The starting design is an antibody Fv modelled against the sulfur carrier protein ThiS from Verrucomicrobiota. All structures and binding effects described here are computed predictions, not laboratory measurements.

Target: MQILLNGEKRALDGPVSVRSLLESLGLAGKPVVVEKNQTALLPRELDSATLAEGDVIEVVQITAGG

Starting design: VH: QVQLQQSGAELMNPGASVKISCKSTGYDVTFLSMEWVKQRPGHGLEWMGEIDIFIGLTNHNEKFKGKAIFTADASSNTAYMELSSLTSEDSAVYYCARGSLDEPSSLEYWGQGTLVTVSA VL: DVLMTQTPLSLPVSLGDQASISCRSSQTLNSVEGTAFLEWYLQKPGQSPKLLIYKASNRASGVPDRVSGSGSGTDFTLKISRVEAEDLGVYYCFQSLKSPPTFGGGTKLEIK

Predicted structure:
């Protein structure tokens, strides 16, 4: 299946959680903000939110300004 | 080490409001939710809701919607819960808790609890 | 809401006994990847709850290996192989996959 990740197409092998996507990006355990189809996800929701064909995902890693 | 320090015990009249604070200290975990848990004497634990301190997004257990309001001050790493229209059913210990970046769904860190007593 | 049912409600033991606590959920706690989001907490008298087990079987930091968790789907078990005084208190299971997260009713482990 395919999603749009930060404006670019990405192929995925079947249904996965948002957390699994973050792991594949090397972002597991890092401070991020995730929007799925223009809805921000709470950190708890990353494990229960599943990706579907055509989902629009925005991921921003938060870098400490200080 | 991450530590959660809650405000002290409160003795309240029925119908009043109370605001409980929970300050995070240690390494910066402001990018995680602060979660709130109620424990009445002789009753178990109830999850009340959460606030993402960074973006301000909240999620309530529907049971506590209208009873509890969650706010935060990211600059001080402090979360707040305000309880309104207090009744004897609100007499309880209230905990703040939060996860880690590796396990945000787990409640690894807990405050010491804040006893709220609503007089008859 | 996901209902979490613990049995027994009270578990009297002698020190050194093996203890076993059951938790059953009204819905599967497995993610699409098959990870069970079930946790166990211990609350000693006068203290905050302490995380013991996450993801059904992983011990939190500082938890001795005589404490173990198992299970998946809707059926979970906490075992203590040799009960010590520091193990006494109330054990709660907790599901963290479905909103709202929910606790079980608790199991009091106490000296008989």
């Amino acid at each position: 299946m395919q999603i749009l990740l930060n404006g670019e197409k990405r192929a995925l092998d079947g249904p996965v959680s948002v957390r699994s996507l973050l792991e594949s990006l090397g972002l597991a355990g890092k401070p991020v903000v995730v929007e799925k189809n223009q809805t921000a996800l709470l950190p708890r929701e990353l494990d229960s939110a599943t990706l579907a064909e055509g989902d629009v995902i925005e991921v921003v890693q938060i870098t400490a300004g200080g | 080490q991450v530590q959660l320090q809650q405000s002290g015990a409160e003795l309240m009249n029925p119908g009043a409001s109370v605001k409980i604070s929970c300050k995070s200290t240690g390494y910066d975990v402001t990018f995680l939710s602060m979660e709130w848990v109620k424990q009445r004497p002789g009753h178990g634990l109830e999850w009340m809701g959460e606030i993402d301190i960074f973006i301000g997004l909240t999620n309530h257990n529907e049971k506590f919607k209208g009873k509890a309001i969650f706010t935060a001050d990211a600059s001080s790493n402090t979360a707040y819960m305000e309880l309104s229209s207090l009744t004897s059913e609100d007499s309880a210990v209230y905990y703040c808790a939060r996860g880690s970046l590796d396990e945000p769904s787990s409640l690894e860190y807990w405050g010491q609890g804040t006893l709220v007593t609503v007089s008859a | 809401d996901v209902l979490m049912t613990q049995t027994p409600l009270s578990l009297p033991v002698s020190l050194g006994d093996q203890a076993s606590i059951s938790c059953r959920s009204s819905q599967t706690l497995n993610s699409v990847e098959g990870t069970a989001f079930l946790e166990w907490y211990l609350q000693k008298p006068g203290q905050s709850p302490k995380l013991l087990i996450y993801k059904a079987s992983n011990r939190a930091s500082g938890v001795p290996d005589r404490v173990s968790g198992s299970g998946s789907g809707t059926d979970f078990t906490l075992k203590i192989s040799r009960v010590e005084a520091e193990d006494l208190g109330v054990y709660y299971c907790f599901q963290s996959l479905k909103s709202p997260p929910t606790f079980g009713g608790g199991t009091k482990l106490e000296i008989k």

Binder residues carry H: or L: for the heavy or light chain, and target residues have no prefix. Numbering is sequential along each chain.

The Fv sits around the target's stretch from L42 to S48. H:E35 and H:E50 form salt bridges with R44, and L:P101 rests against it. H:S105 hydrogen-bonds to R44 and D47, while L:F37 and L:L97 cover D47. To one side, H:L57 lies on A40 and L42, H:F54 on V33 and I62, and H:L101 on G29 and P31. To the other, L:E33 hydrogen-bonds to S17 and S20. Each mutant is compared with its parent, the best design up to that point.

## Mutant 1

H:L57F, H:P104D, L:F94I and L:S96Q together greatly reduce predicted binding, and none is kept. In the parent, H:L57 covers A40 and L42, H:P104 lies against R19 and P43, and the two CDR-L3 residues graze R44. Exchanging a rigid proline for a charged residue could unsettle CDR-H3, but the mutant cannot be placed reliably on the target, so the cause stays open.

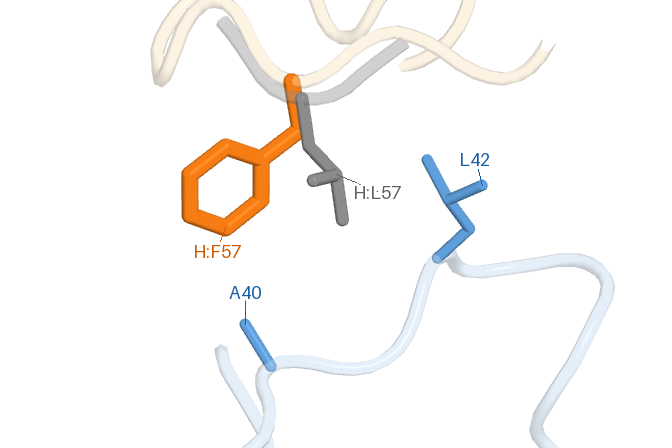
H:L57F is overlaid on the parent's pose near A40 and L42, with the old side chain gray, the new one orange and target residues blue. Dashes in these pictures mark polar contacts in a single prediction; the text goes by what most predictions agree on, which may be fewer bonds.

## Mutant 2

With H:S33Y, H:E35R, H:L107W and L:F37K, the Fv is expected to be a much weaker binder, so the parent stands. No dependable pose emerges. H:E35R puts a positive charge where an acid pairs with R44, which suggests repulsion. However, two bulky aromatics also arrive near L42, P43 and R44, and the ring covering D47 is removed, so any of these could contribute.

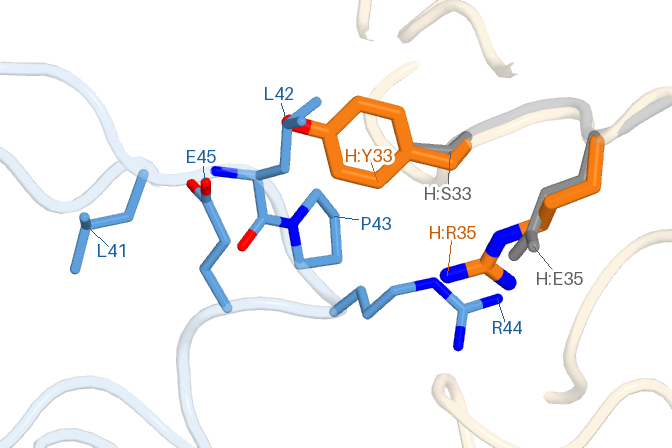
H:S33Y and H:E35R are overlaid on the parent's pose beside target residues L41 to E45.

## Mutant 3

The combination of H:S33G, H:L57F, H:S105L and L:S31D comes out far behind in the prediction and is dropped. Its placement is uncertain, leaving only the parent's contacts to reason from. Leucine lacks the hydroxyl that lets H:S105 bond to D47, and L:S31D brings a negative charge near that same acid. Both plausibly suit this polar patch poorly.

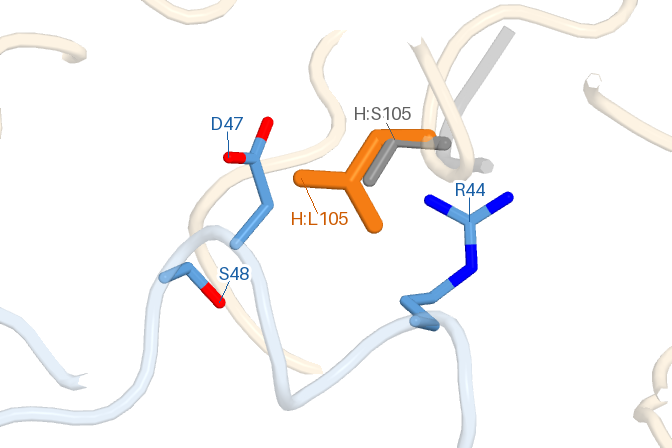
H:S105L is shown with R44, D47 and S48.

## Mutant 4

H:F54Y leaves predicted binding essentially unchanged and is not carried forward. Either ring at this CDR-H2 position lies against V33 and I62. These aliphatic side chains seem to need only a nonpolar face, with little to gain or lose from the added hydroxyl.

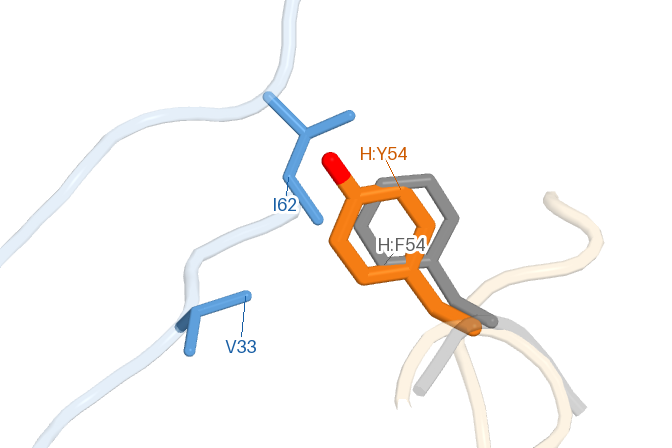
H:F54Y is shown beside V33 and I62.

## Mutant 5

The modelled interaction gets stronger with H:D52S, and this mutant becomes the parent. Aspartate and serine both only skim L42 and P43 from CDR-H2. A small neutral residue may be cheaper to shield from water beside these nonpolar groups than a carboxylate.

The changes elsewhere are mixed and do not explain the gain. L:V32 trades S17 for P15, H:P104 leaves R19, and L:L97 leaves D47. Like charges also approach, H:E103 toward D47 and L:K55 toward R19.

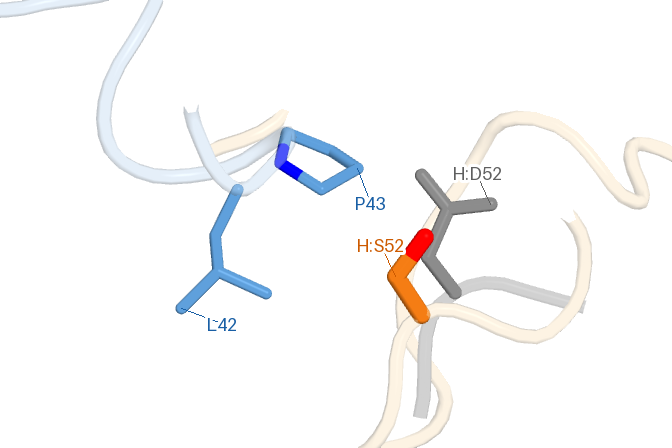
H:D52S is shown next to L42 and P43.

## Mutant 6

Predicted binding is sharply reduced by H:L32A, H:S33A, H:G99P and H:S105T, and the parent is retained. Threonine at H:105 still touches R44 but loses the serine's hydrogen bonds to R44 and D47. The alanines give up faint contacts around P43, and the backbone of H:D102 no longer bonds to R19. The branched threonine or the new proline may distort CDR-H3, although their effects cannot be separated.

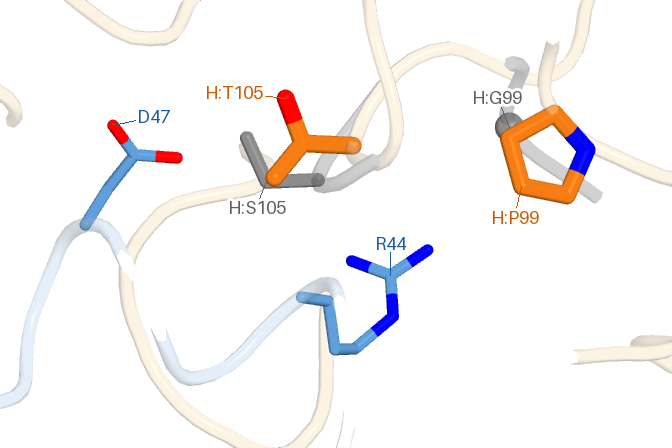
H:S105T and H:G99P are shown with R44 and D47.

## Mutant 7

H:E35Q, H:L57T, L:E33S and L:F37N make the modelled interaction much weaker and are discarded. Each removes something. Neutral H:Q35 cannot form the salt bridge to R44, and H:T57 keeps L42 but loses A40. L:S33 no longer holds V16, S17 or S20, and L:N37 comes away from D47 and S48. The backbone bond from H:S105 to R44 also goes. The decline probably reflects several of these losses together.

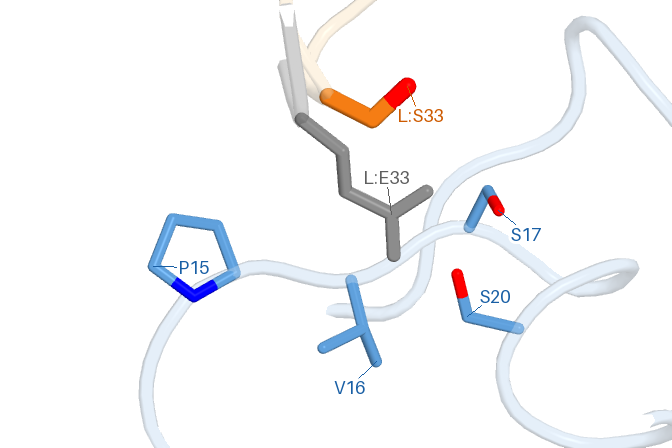
L:E33S is shown with P15, V16, S17 and S20.

## Mutant 8

On its own, H:L57F comes out behind in the prediction, so leucine stays. Leucine spans A40 and L42, whereas phenylalanine keeps only A40. A branched aliphatic side chain apparently fits this target loop better than a larger, flat ring. This mutation may therefore account for part of the decline in mutants 1 and 3.

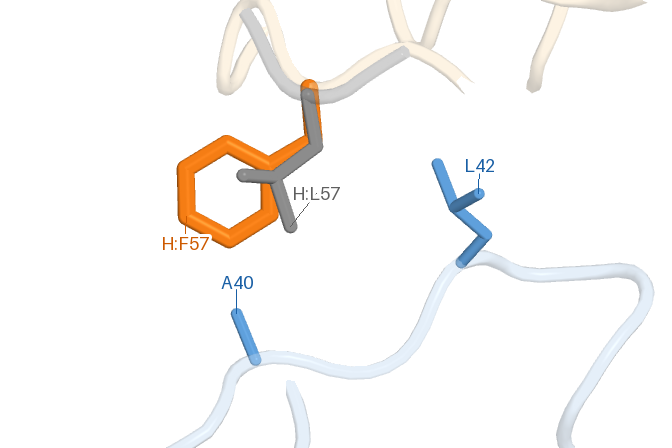
H:L57F is shown beside A40 and L42.

## Mutant 9

With L:E33D, predicted binding is about the same, and the parent does not change. The glutamate lies against V16 and S17 and hydrogen-bonds to S20 and to both the backbone and side chain of S17. The shorter aspartate keeps just a bond to S17. That may be the contact that matters most, or lower side-chain flexibility may offset the losses.

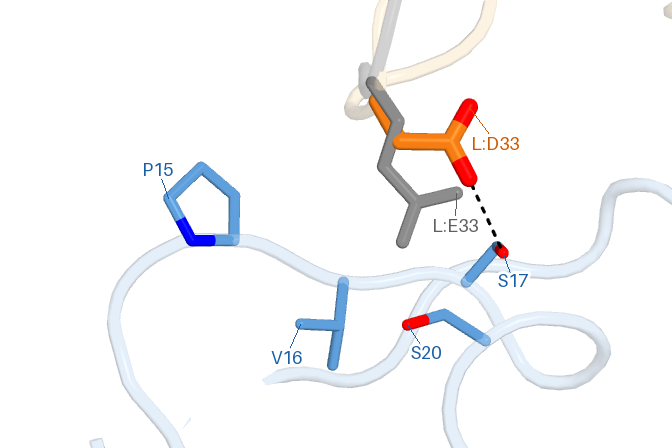
L:E33D is shown with P15, V16, S17 and S20.

## Mutant 10

A mutant carrying H:E50H, H:S52I, H:L101Y and L:F37Y is expected to be a far weaker binder and is set aside. It has no trustworthy pose. All four side chains grow: H:50 and H:52 beside L42, H:101 at G29 and P31, and L:37 over D47 and S48. Crowding is a reasonable guess, but no single site can be blamed.

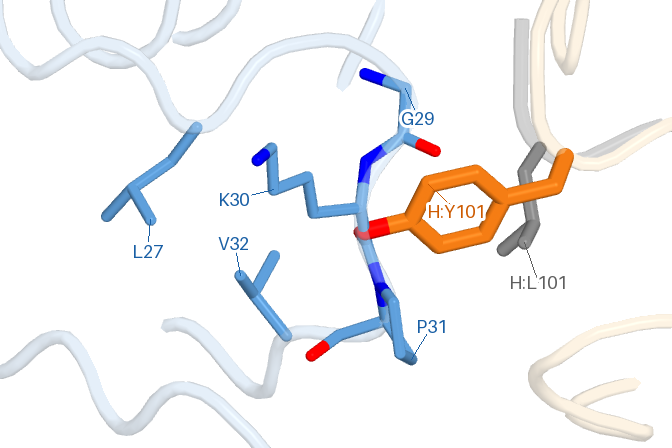
H:L101Y is overlaid on the parent's pose near target residues L27 and G29 to V32.

## Mutant 11

H:S100N, H:D102E, L:S31N and L:S96G improve predicted binding, and all four pass into the new parent. L:N31 hydrogen-bonds to the backbone of D47, where serine makes no lasting contact, and L:G96 bonds to R44 through its own backbone. H:N100 stays clear of the target, while H:E102 gives up a backbone bond to R19.

Nearby, L:V32 regains S17, L:L97 regains D47, and H:E103 no longer sits close to the like-charged D47. These gains appear to outweigh the losses, which include the bonds from H:S105 to D47 and from L:E33 to S20. The credit belongs to the set as a whole.

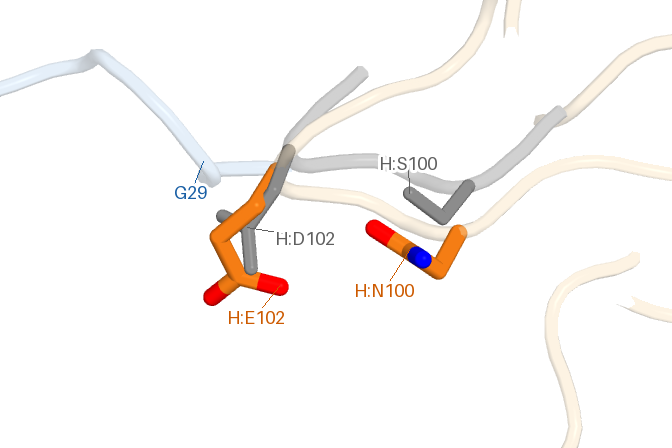
H:D102E and H:S100N are shown with G29.

## Mutant 12

L:P101Q comes out level with the parent in the prediction and is not adopted. Glutamine in this CDR-L3 position rests against R44 as proline does. H:S105 recovers its bond to D47 and L:F94 closes onto R44, but L:L97 loses D47, so the small rearrangements may cancel.

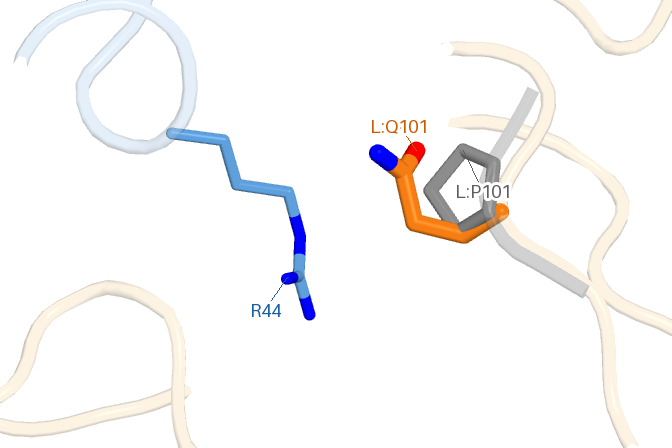
L:P101Q is shown beside R44.

## Mutant 13

The modelled interaction hardly changes with H:D28R, and the aspartate stays. Neither residue makes a lasting contact with the target. This part of CDR-H1 presumably faces solvent, where even a charge reversal matters little.

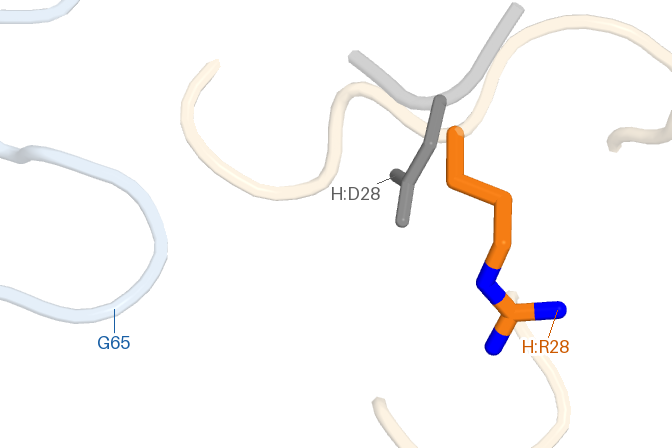
H:D28R is shown with the target's G65.

## Mutant 14

With H:E108I, L:E33D, L:T35I and L:A36N, the Fv is expected to be a stronger binder and takes over as the parent. L:D33 preserves the hydrogen bonds to the backbone and side chain of S17, though not the glutamate's packing against V16 and S17. The other three positions have no persistent target contact before or after.

Elsewhere, H:S33 settles against P43 and L:F94 against R44. Since L:E33D alone is neutral in an earlier parent, an indirect effect of the combination on loop shape seems plausible, but the contacts do not establish it.

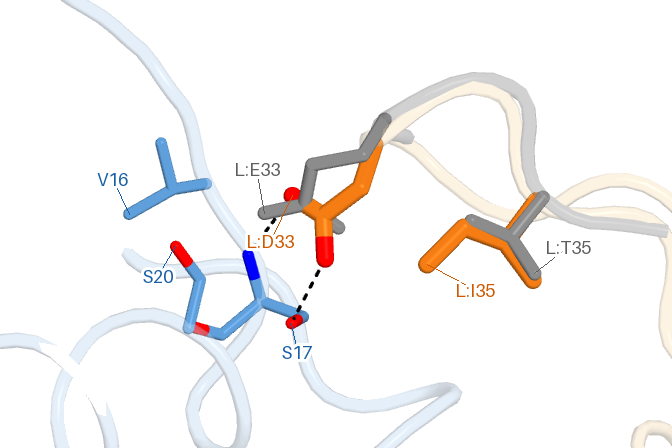
L:E33D and L:T35I are shown with V16, S17 and S20.

## Mutant 15

H:L32V, H:S33L, H:S105M and L:G96L reduce predicted binding and are not kept. H:V32 loses the leucine's contacts with P31 and P43. H:M105 lies against P43 and R44 without the serine's hydrogen bonds, while H:L33 still meets P43 and L:L96 only grazes R44.

The pose shifts, possibly to accommodate the added bulk. H:E50 exchanges its L42 contact for a salt bridge with R44, H:L57 loses A40, and H:L101 loses P31. The new charge pair seems insufficient to make up the difference.

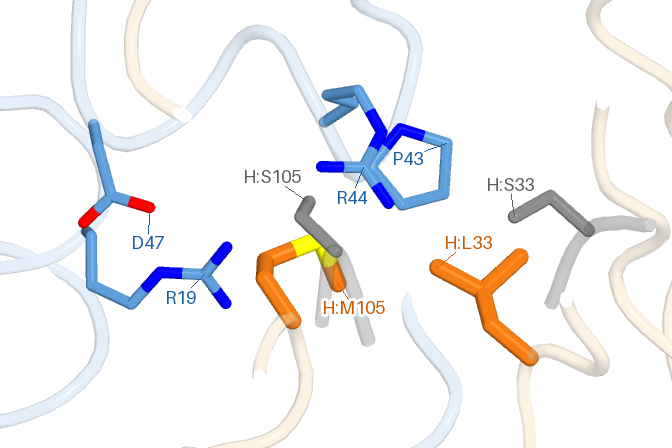
H:S105M and H:S33L are shown with R19, P43, R44 and D47.

## Mutant 16

Predicted binding is effectively unchanged by L:N30L, so the parent remains. This CDR-L1 position does not steadily engage the target with either side chain, and the added hydrophobic surface appears to have nothing on ThiS to cover.

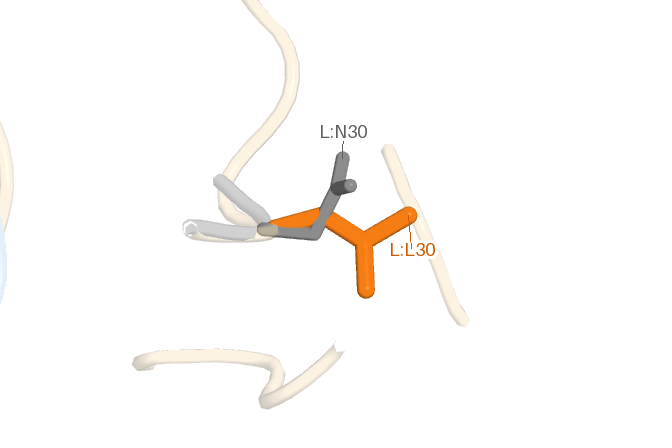
L:N30L is shown with no target residue close enough to draw.

## Mutant 17

H:L107M, L:D33P, L:F37M and L:F94L put the mutant far behind in the prediction, and none is retained. Proline has no polar side chain to offer S17, so those hydrogen bonds vanish, and neighbouring L:V32 loses P15 and S17. L:M37 still covers D47, but L:L94 only brushes R44, as H:107 does before and after.

R19 loses H:P104 while gaining a backbone bond from H:E102 and a salt bridge with H:E103, which also nears the like-charged D47. Release of the S17 loop is a likely contributor, though it is not tested alone.

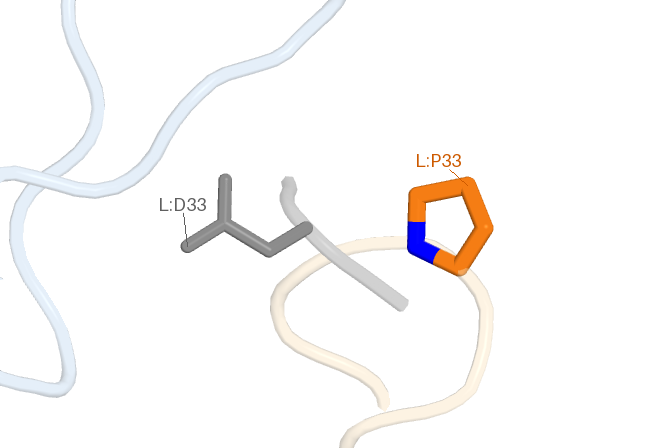
L:D33P is shown with the parent overlaid on the mutant's pose and no target residue close enough to draw.

## The resulting design

Mutant 14 is the best design overall and is expected to be a far stronger binder than the start, with a confidently modelled interface. It carries H:D52S, H:S100N, H:D102E, H:E108I, L:S31N, L:E33D, L:T35I, L:A36N and L:S96G.

Final design: VH: QVQLQQSGAELMNPGASVKISCKSTGYDVTFLSMEWVKQRPGHGLEWMGEISIFIGLTNHNEKFKGKAIFTADASSNTAYMELSSLTSEDSAVYYCARGNLEEPSSLIYWGQGTLVTVSA VL: DVLMTQTPLSLPVSLGDQASISCRSSQTLNNVDGINFLEWYLQKPGQSPKLLIYKASNRASGVPDRVSGSGSGTDFTLKISRVEAEDLGVYYCFQGLKSPPTFGGGTKLEIK

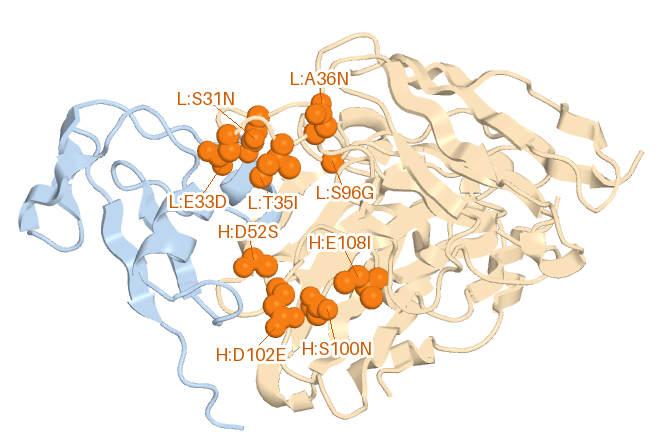
The whole final complex is shown with the target pale blue, the binder pale orange and the side chains that differ from the start as orange spheres.

The predictions favor a binder that surrounds R44, with an acid at H:35, a small hydrogen-bonding serine at H:105, and packing from L:F94 and L:P101. At D47 they favor cover from L:F37 and L:L97, with a neutral amide at L:31 reaching the target backbone. The S17 loop is best served by a carboxylate at L:33, either glutamate or aspartate, with L:V32 packed alongside.

On the nonpolar side, the favored residues are leucine at H:57 across A40 and L42, leucines at H:32 and H:101 around P31, an aromatic ring at H:54 against I62, and a small neutral residue at H:52. The substitutions tried at H:28 and L:30 make little predicted difference.

Single mutations argue directly against aspartate at H:52 and phenylalanine at H:57. The remaining cautions come from combined mutations and are less certain. The predictions disfavor designs that neutralize or reverse the charge at H:35, remove the acid at L:33, replace L:F37, or put larger side chains at H:33 and H:105.